Engineer: The target is CheY, a response regulator protein from Cyanophyceae. The site takes in helices, strands and the loops beside them, and the binder is an 89-residue helical minibinder.

Target sequence: MANILVVDDSSLYLELARQALVDHGHQVELANNGQEALQSVANKKPDLILLDIVMPEMNGYDVLRSLKKSAENATIPVILCSTKGEDFDKYWGLKQGANAYLTKPYEPTELLLLVQEQLTAARNS

Starting binder: GPNDTPAVRAAKKRIFALFKEIKPYLAKIAKLVKKSPAGAQRTFDQAGDAIVELHNLWHRAKPSELADIAPKIKKVFKRIMELEAKIQQ

Predicted starting complex, target first:
């Protein structure tokens, strides 16, 4: 059971992630852009953020950078999500402070396993 | 390709300009990595804005939009990773 923020400008992926996570017993907040994501974090600190990289205006890297500037929010585990999943994409995401990387398209079970892994890692750090 | 939108054509033009900007930094890093790791790191940091921009252009595009130049982009990314790993050794 965790509070998870899902950030994606695709209504398809917002609903896909929401349904998988709620069915697995998590509480889910949705944001469809970077500014909404930052506002949602300010309103209620999530236990984990699933963060799409490609969004208009404020992309996922802008959101990640903003989170890392705040000591309060810098410890929130972030899973980046993108259709681009080459070695450099994953390397770059981790170098920018993300905790994990999920390549689209993904199966709900892939999302759930990665979320559990990151929640467990965050509790043990 | 010949059916690229104006936005895709502009992105490709900027990507090739970024290749020209990044290549001298990578060459300098390669020369410095063993004899001056600190100098190699500073040079890598100087290339940082260009690398960030290249990666943003790569991620903003649909897979089909950059398909014809994707191998060149991936080759540059692979070289960046290789050199950064050598700096960290």
């Amino acid at each position: 059971m965790a509070n998870i923020l899902v950030v994606d400008d695709s209504s398809l992926y917002l609903e896909l992630a929401r349904q998988a996570l709620v069915d697995h017993g998590h509480q889910v907040e949705l944001a469809n852009n970077g500014q909404e994501a930052l506002q949602s974090v300010a309103n209620k600190k999530p236990d984990l953020i699933l963060l799409d990289i490609v969004m208009p205006e404020m992309n996922g890297y802008d959101v990640l950078r903003s989170l890392k500037k705040s000591a309060e929010n810098a410890t929130i585990p972030v899973i980046l999500c993108s259709t681009k999943g080459e070695d450099f994409d994953k390397y770059w995401g981790l170098k920018q402070g993300a905790n994990a990387y999920l390549t689209k398209p993904y199966e709900p079970t892939e999302l759930l396993l990665l979320v559990q892994e990151q929640l467990t890692a965050a509790r043990n750090s | 390709g010949p059916n690229d939108t104006p936005a895709v054509r502009a992105a490709k033009k900027r990507i090739f300009a970024l290749f020209k900007e990044i290549k001298p930094y990578l060459a300098k890093i390669a020369k410095l990595v063993k004899k001056s790791p600190a100098g190699a790191q500073r040079t890598f940091d100087q290339a940082g804005d260009a690398i960030v921009e290249l990666h943003n252009l790569w991620h903003r595009a649909k897979p089909s939009e950059l398909a014809d130049i994707a191998p060149k982009i991936k080759k540059v990314f692979k070289r960046i990773m290789e050199l950064e790993a050598k700096i960290q050794q």

What does p.Met81Arg do in the binder's third helix?

Analyst: Every structure and binding outcome here is a computed prediction, with nothing measured experimentally. The starting binder has no reliable placement on the target, so Met81 has no contacts to assign. The mutation is predicted to impair binding. The mutant's placement is also uncertain, leaving the cause open.

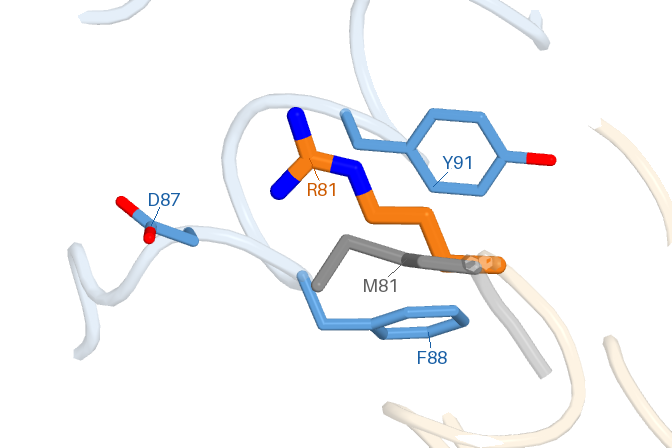
Binder mutation p.Met81Arg, with the old side chain gray, the new one orange, and target Asp87, Phe88 and Tyr91 blue. Here and below, any dashes link polar atoms that lie close in one sampled model; some don't hold up in repeat predictions, and the text doesn't count them.

Engineer: What about p.Trp58Leu with p.Arg60Ala, in helix 2?

Analyst: Neither original residue has dependable contacts. This mutant is expected to be a weaker binder than the start. It still docks ambiguously, and the two effects cannot be separated.

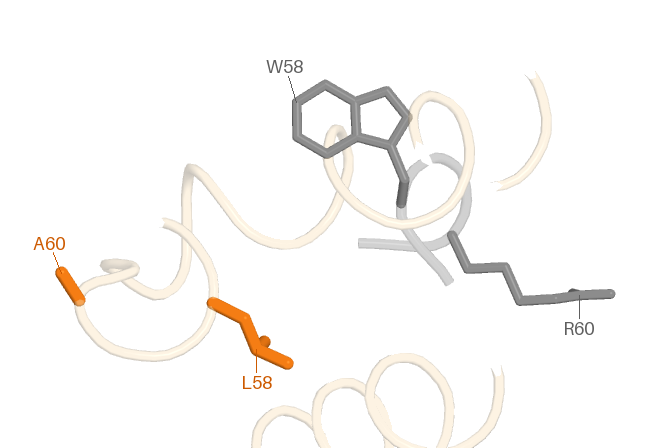
Binder mutations p.Trp58Leu and p.Arg60Ala, with the old binder overlaid on the new pose and no target residue close enough to draw.

Engineer: And p.Glu84Asp, in helix 3?

Analyst: Glu84's partners are likewise unknown. Predicted affinity increases greatly, making this the best design so far. The binder now has a defined position, where Asp84 rests against target Tyr91, hydrogen-bonds to it and forms a salt bridge with target Lys95. The charge is unchanged, so the shorter side chain probably positions the carboxylate better.

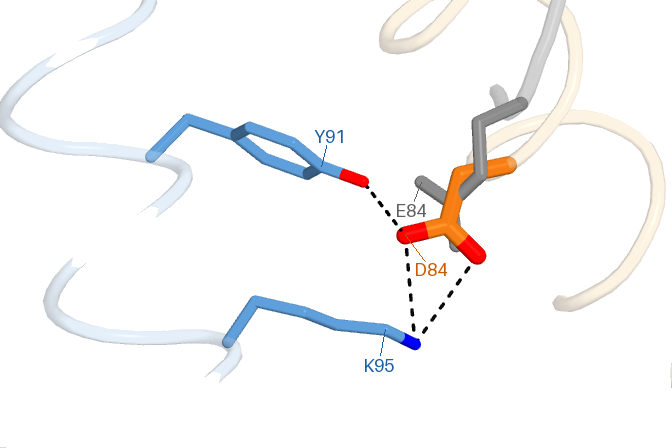
Binder mutation p.Glu84Asp beside target Tyr91 and Lys95.

Engineer: Keeping Asp84, what if helix 2 takes p.Val52Thr and p.Asn56Met?

Analyst: Val52 lies against target Trp92, and Asn56 hydrogen-bonds to target Asn59. The pair is predicted to improve binding greatly, and both are carried forward. Thr52 touches target Tyr61 and hydrogen-bonds to Trp92, while Met56 spreads over target Ile53, Val54, Asn59 and Tyr61. Binder Phe44 also gains contact with target Trp92, and binder His55 with target Tyr61 and Asp89. Threonine adds a hydroxyl at about valine's size, and flexible methionine suits a largely nonpolar patch. Either or both could be responsible.

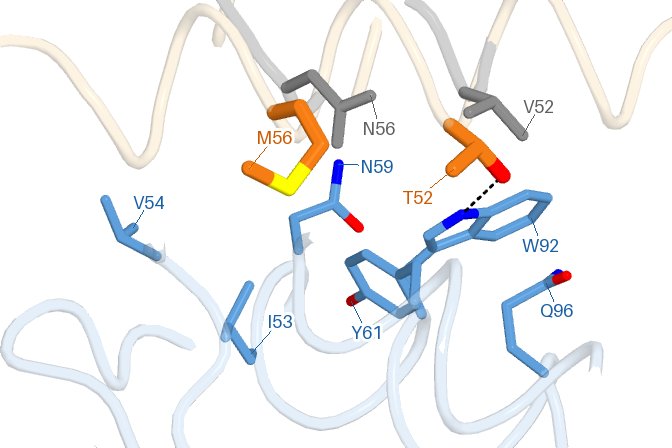
Binder mutations p.Val52Thr and p.Asn56Met with target Ile53, Val54, Asn59, Tyr61 and Trp92.

Engineer: How does p.Ile80Phe fare on that design?

Analyst: Ile80, in helix 3, sits against target Phe88. The mutation is predicted to be harmful. Phe80 only grazes target Phe88 and Tyr91, although binder Ile51 now reaches Phe88. The rigid ring may fit less snugly than branched isoleucine.

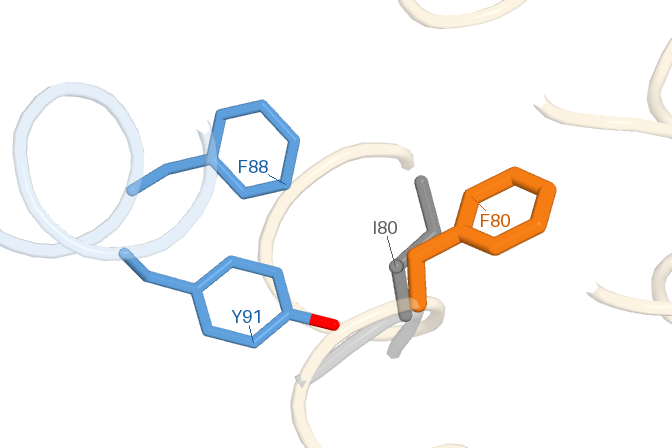
Binder mutation p.Ile80Phe near target Phe88 and Tyr91.

Engineer: And p.Trp58Lys together with p.Ile80Met?

Analyst: Trp58 lies along target Lys84, makes a backbone hydrogen bond with it and hydrogen-bonds to target Asp89. Ile80 touches target Phe88. Predicted affinity decreases. Lys58 forms salt bridges with target Glu86 and Asp89, while binder Lys74 loses its bridge to Glu86. Met80 only brushes target Phe88 and Tyr91, and binder Ile51 again meets Phe88. The new charge pairs apparently cannot offset the lost contacts, though either mutation could be the cause.

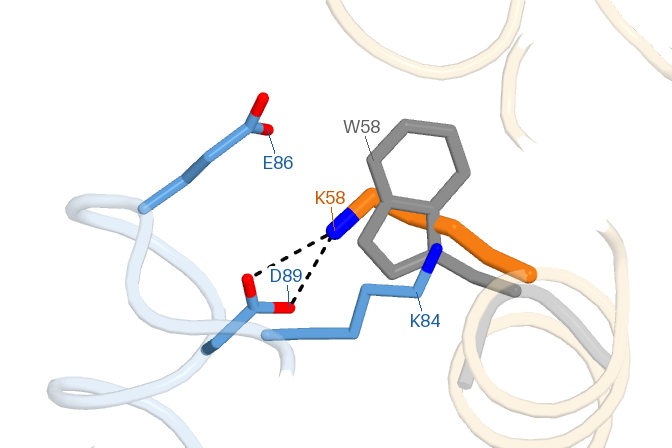
Binder mutation p.Trp58Lys with target Lys84, Glu86 and Asp89.

Engineer: What happens with p.Met56Tyr?

Analyst: Met56 covers target Ile53, Val54, Asn59 and Tyr61. Predicted affinity is about unchanged, so methionine stays. Tyr56 touches target Asn59 and hydrogen-bonds to the backbone of target Met55, while binder His59 loses target Val54. The new bond may compensate for reduced packing.

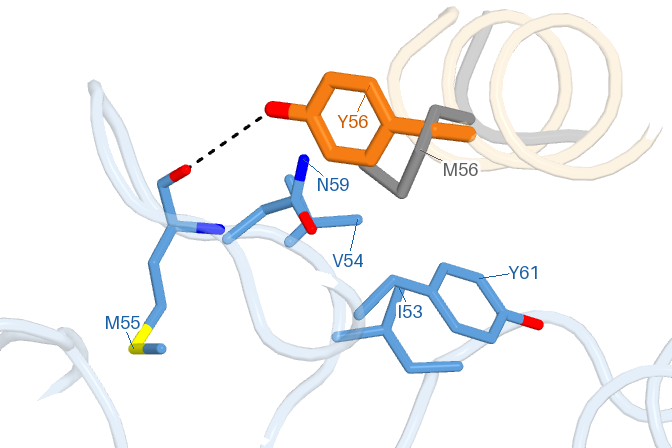
Binder mutation p.Met56Tyr among target Ile53, Val54, Met55, Asn59 and Tyr61.

Engineer: What about p.Asp49Glu, in helix 2?

Analyst: Asp49 makes only glancing contact with target Arg65. The swap is predicted to be harmless, but is not kept. Glu49 finds no lasting partner, suggesting that an acid here contributes little.

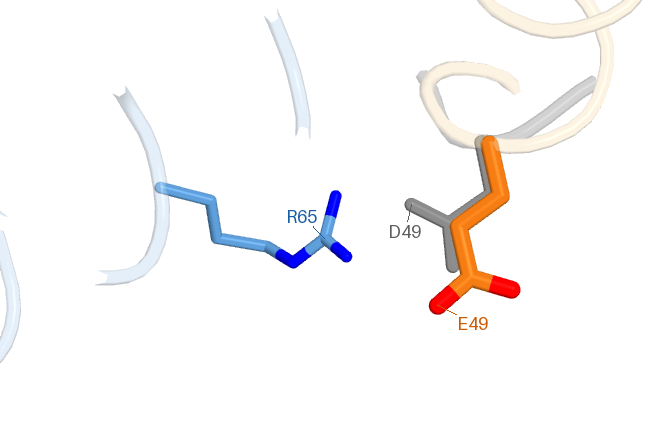
Binder mutation p.Asp49Glu near target Arg65.

Engineer: And p.Ile51Phe with p.Asp84Leu?

Analyst: Ile51, in helix 2, touches target Trp92, and Asp84 engages target Tyr91 and Lys95. This mutant is expected to be a much weaker binder than the best design so far. Phe51 contacts target Phe88 and Trp92. Leu84 still touches Tyr91 but loses the hydrogen bond and salt bridge. Elsewhere, contacts form with target Glu86 and Asp89, while binder Thr52 loses target Tyr61 and binder Met56 loses target Val54. Removing the carboxylate is a plausible cause, but its effect is not isolated.

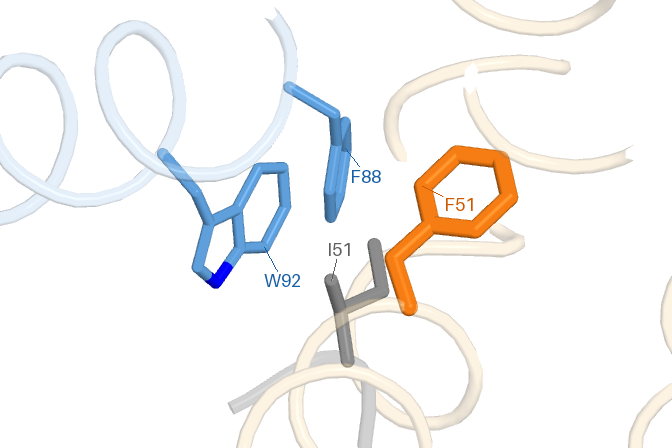
Binder mutation p.Ile51Phe with target Phe88 and Trp92.

Engineer: What does p.Phe77Leu do in helix 3?

Analyst: Phe77 leans on target Phe88. Leucine is predicted to impair binding. It still touches Phe88, but binder Trp58 loses its packing with target Lys84 and its hydrogen bond to Asp89, and binder His59 also parts from Asp89. The larger ring may help hold the neighboring helix in place.

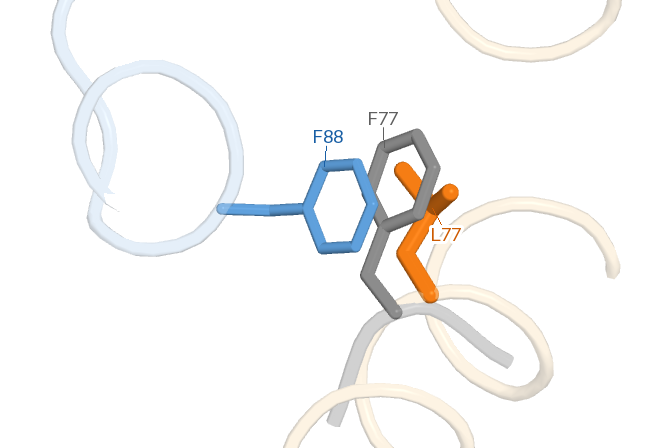
Binder mutation p.Phe77Leu beside target Phe88.

Engineer: How about p.Gly48Trp, in helix 2?

Analyst: Gly48 hardly reaches target Trp92. The mutation is predicted to be neutral, and glycine remains. Trp48 contacts target Trp92, Lys95 and Gln96, and binder Thr52 gains a hydrogen bond to Gln96, but binder Met56 loses target Val54. There seems to be room for bulk without a net benefit.

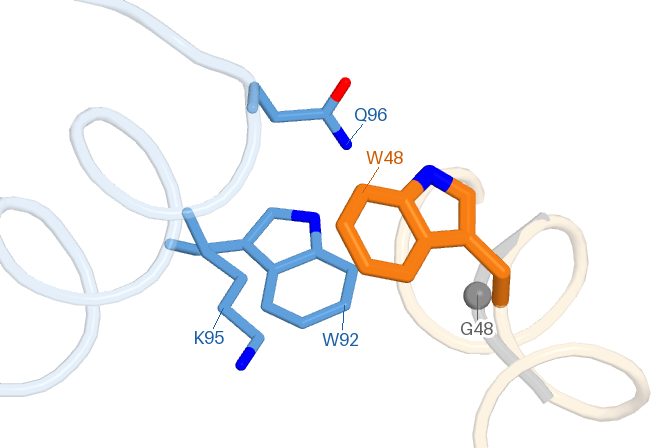
Binder mutation p.Gly48Trp with target Trp92, Lys95 and Gln96.

Engineer: And the charge reversal p.Lys74Asp, in helix 3?

Analyst: Lys74 forms a salt bridge with target Glu86. Predicted affinity holds roughly level, and lysine stays. Asp74 has no consistent target contact, so that bridge is probably dispensable.

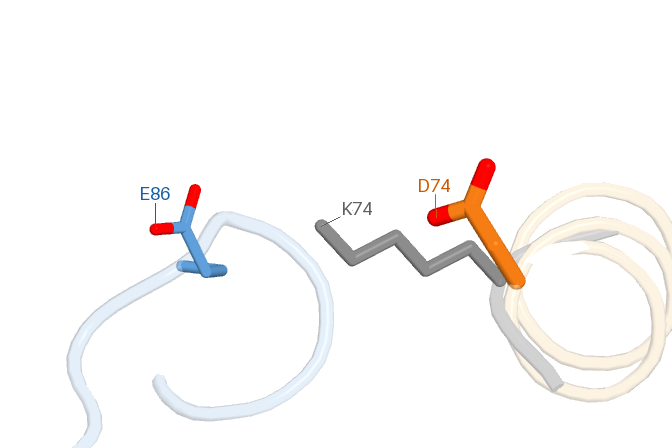
Binder mutation p.Lys74Asp near target Glu86.

Engineer: What about p.His59Leu, in helix 2?

Analyst: His59 touches target Ile53, Val54, Lys84 and Asp89, and hydrogen-bonds to Ser82. The mutation is predicted to be helpful and joins the best design so far. Leu59 keeps only target Ile53 and Lys84. The contacts alone do not explain the gain; perhaps leucine is less costly to bury than polar histidine.

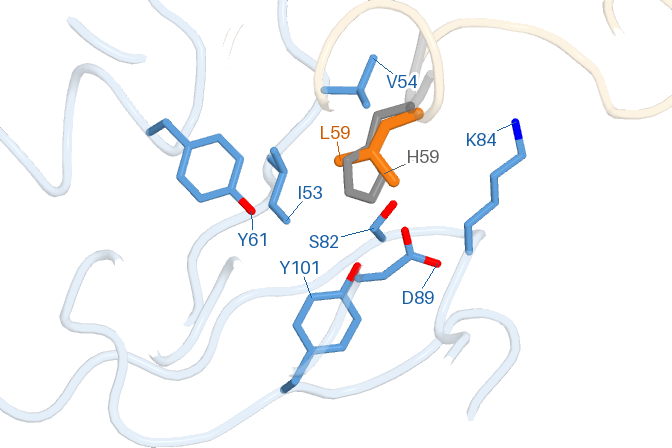
Binder mutation p.His59Leu among target Ile53, Val54, Ser82, Lys84 and Asp89.

Engineer: With Leu59 in place, what does p.Thr52Trp do?

Analyst: Thr52 touches target Tyr61 and hydrogen-bonds to Trp92. Predicted affinity decreases. Trp52 keeps the Tyr61 contact without that bond, although binder Asp84 gains packing against target Lys95. The position probably prefers a small side chain with a hydroxyl.

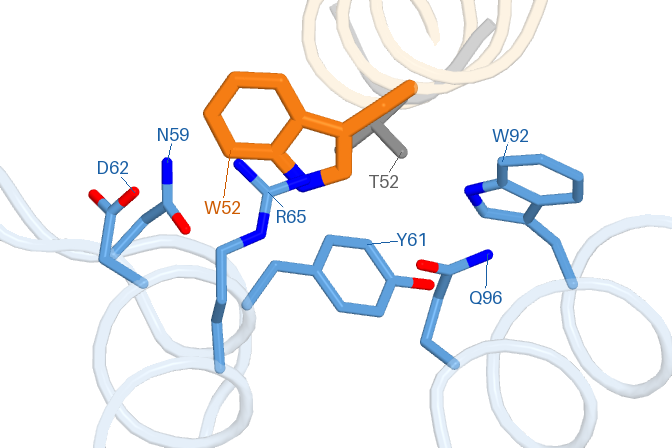
Binder mutation p.Thr52Trp with target Asn59, Tyr61, Arg65 and Trp92.

Engineer: And p.Met81Leu?

Analyst: Met81 lies across target Asp87, Phe88 and Tyr91. Leucine is predicted to be harmless, though it is not adopted. It loses Asp87 but retains both aromatic rings, which are likely the contacts that matter.

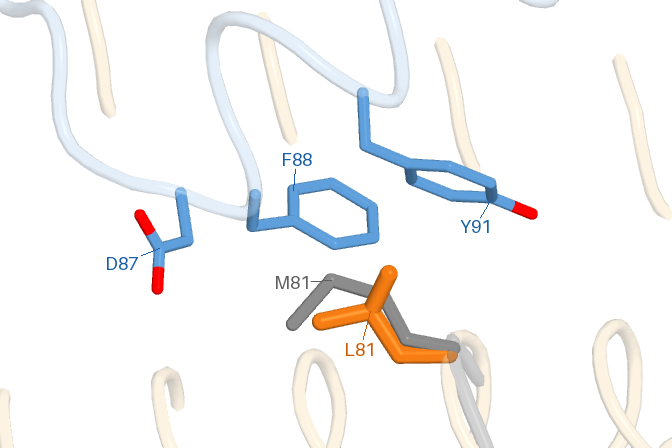
Binder mutation p.Met81Leu beside target Asp87, Phe88 and Tyr91.

Engineer: What about p.Met81Phe with p.Asp84Leu?

Analyst: Met81 has those same partners, and Asp84 bonds to target Tyr91 and Lys95. The pair is predicted to impair binding severely. Each new residue only rests against Tyr91. Binder Leu59 gains target Asp89, while binder Met56 loses target Val54. Both mutants containing Leu84 fall steeply, which points toward the lost polar contacts, but each carries another mutation, and here position 81 also loses target Phe88.

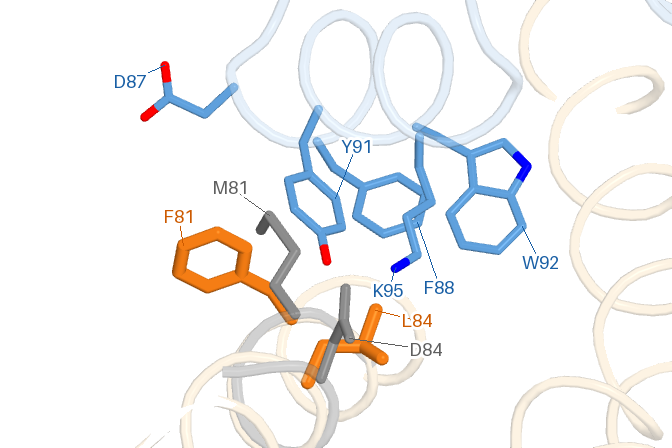
Binder mutations p.Met81Phe and p.Asp84Leu with target Asp87, Phe88, Tyr91, Trp92 and Lys95.

Engineer: How do p.Asp49Leu and p.Leu59Phe fare together?

Analyst: Asp49 skims target Arg65, and Leu59 touches target Ile53 and Lys84. The mutant is expected to be a far weaker binder. Leu49 settles against Arg65, and Phe59 reaches target Ile53, Val54, Ser82, Lys84 and Asp89. However, binder Trp58 loses its Lys84 packing and Asp89 hydrogen bond, and binder Met81 loses target Asp87. The ring may crowd its neighbor, though Leu49 could also contribute.

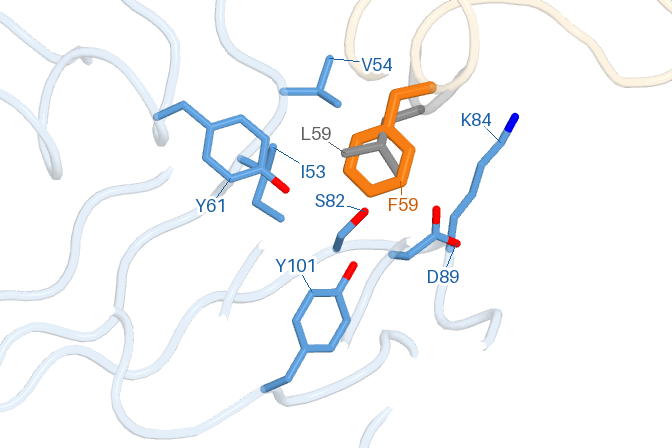
Binder mutation p.Leu59Phe among target Ile53, Val54, Ser82, Lys84 and Asp89.

Engineer: Which design is best overall?

Analyst: The one carrying p.Glu84Asp, p.Val52Thr, p.Asn56Met and p.His59Leu. It is expected to be a much stronger binder than the start, with a confidently modelled interface.

Final binder: GPNDTPAVRAAKKRIFALFKEIKPYLAKIAKLVKKSPAGAQRTFDQAGDAITELHMLWLRAKPSELADIAPKIKKVFKRIMELDAKIQQ

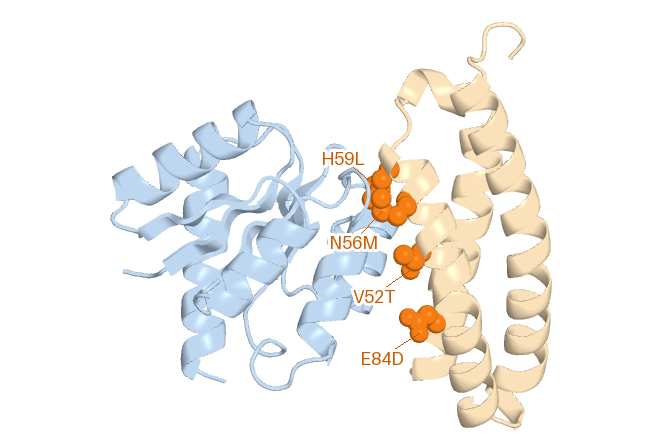
The whole final complex, with the target pale blue, the binder pale orange and side chains that differ from the start as orange spheres.

Engineer: What does this target want from a binder?

Analyst: On helix 3, the predictions favor a short acid at 84, facing target Tyr91 and Lys95. They also favor nonpolar residues around target Phe88: phenylalanine at 77, isoleucine at 80, and methionine or leucine at 81.

On helix 2, they favor threonine at 52 together with methionine or tyrosine at 56, tryptophan at 58 beside target Lys84 and Asp89, and leucine at 59 against target Ile53. Binder Phe44, Ile51 and His55 all contact target Trp92, though none is varied alone. Binder positions 48, 49 and 74 tolerate the single mutations tried.

The predictions disfavor large rings at 52 and 80, and leucine at 77. Less certainly, because the evidence comes from paired mutations, they argue against phenylalanine at 59 and against giving up Trp58 or the acid at 84. Extra contacts alone do not ensure higher predicted affinity, especially when neighboring residues lose theirs.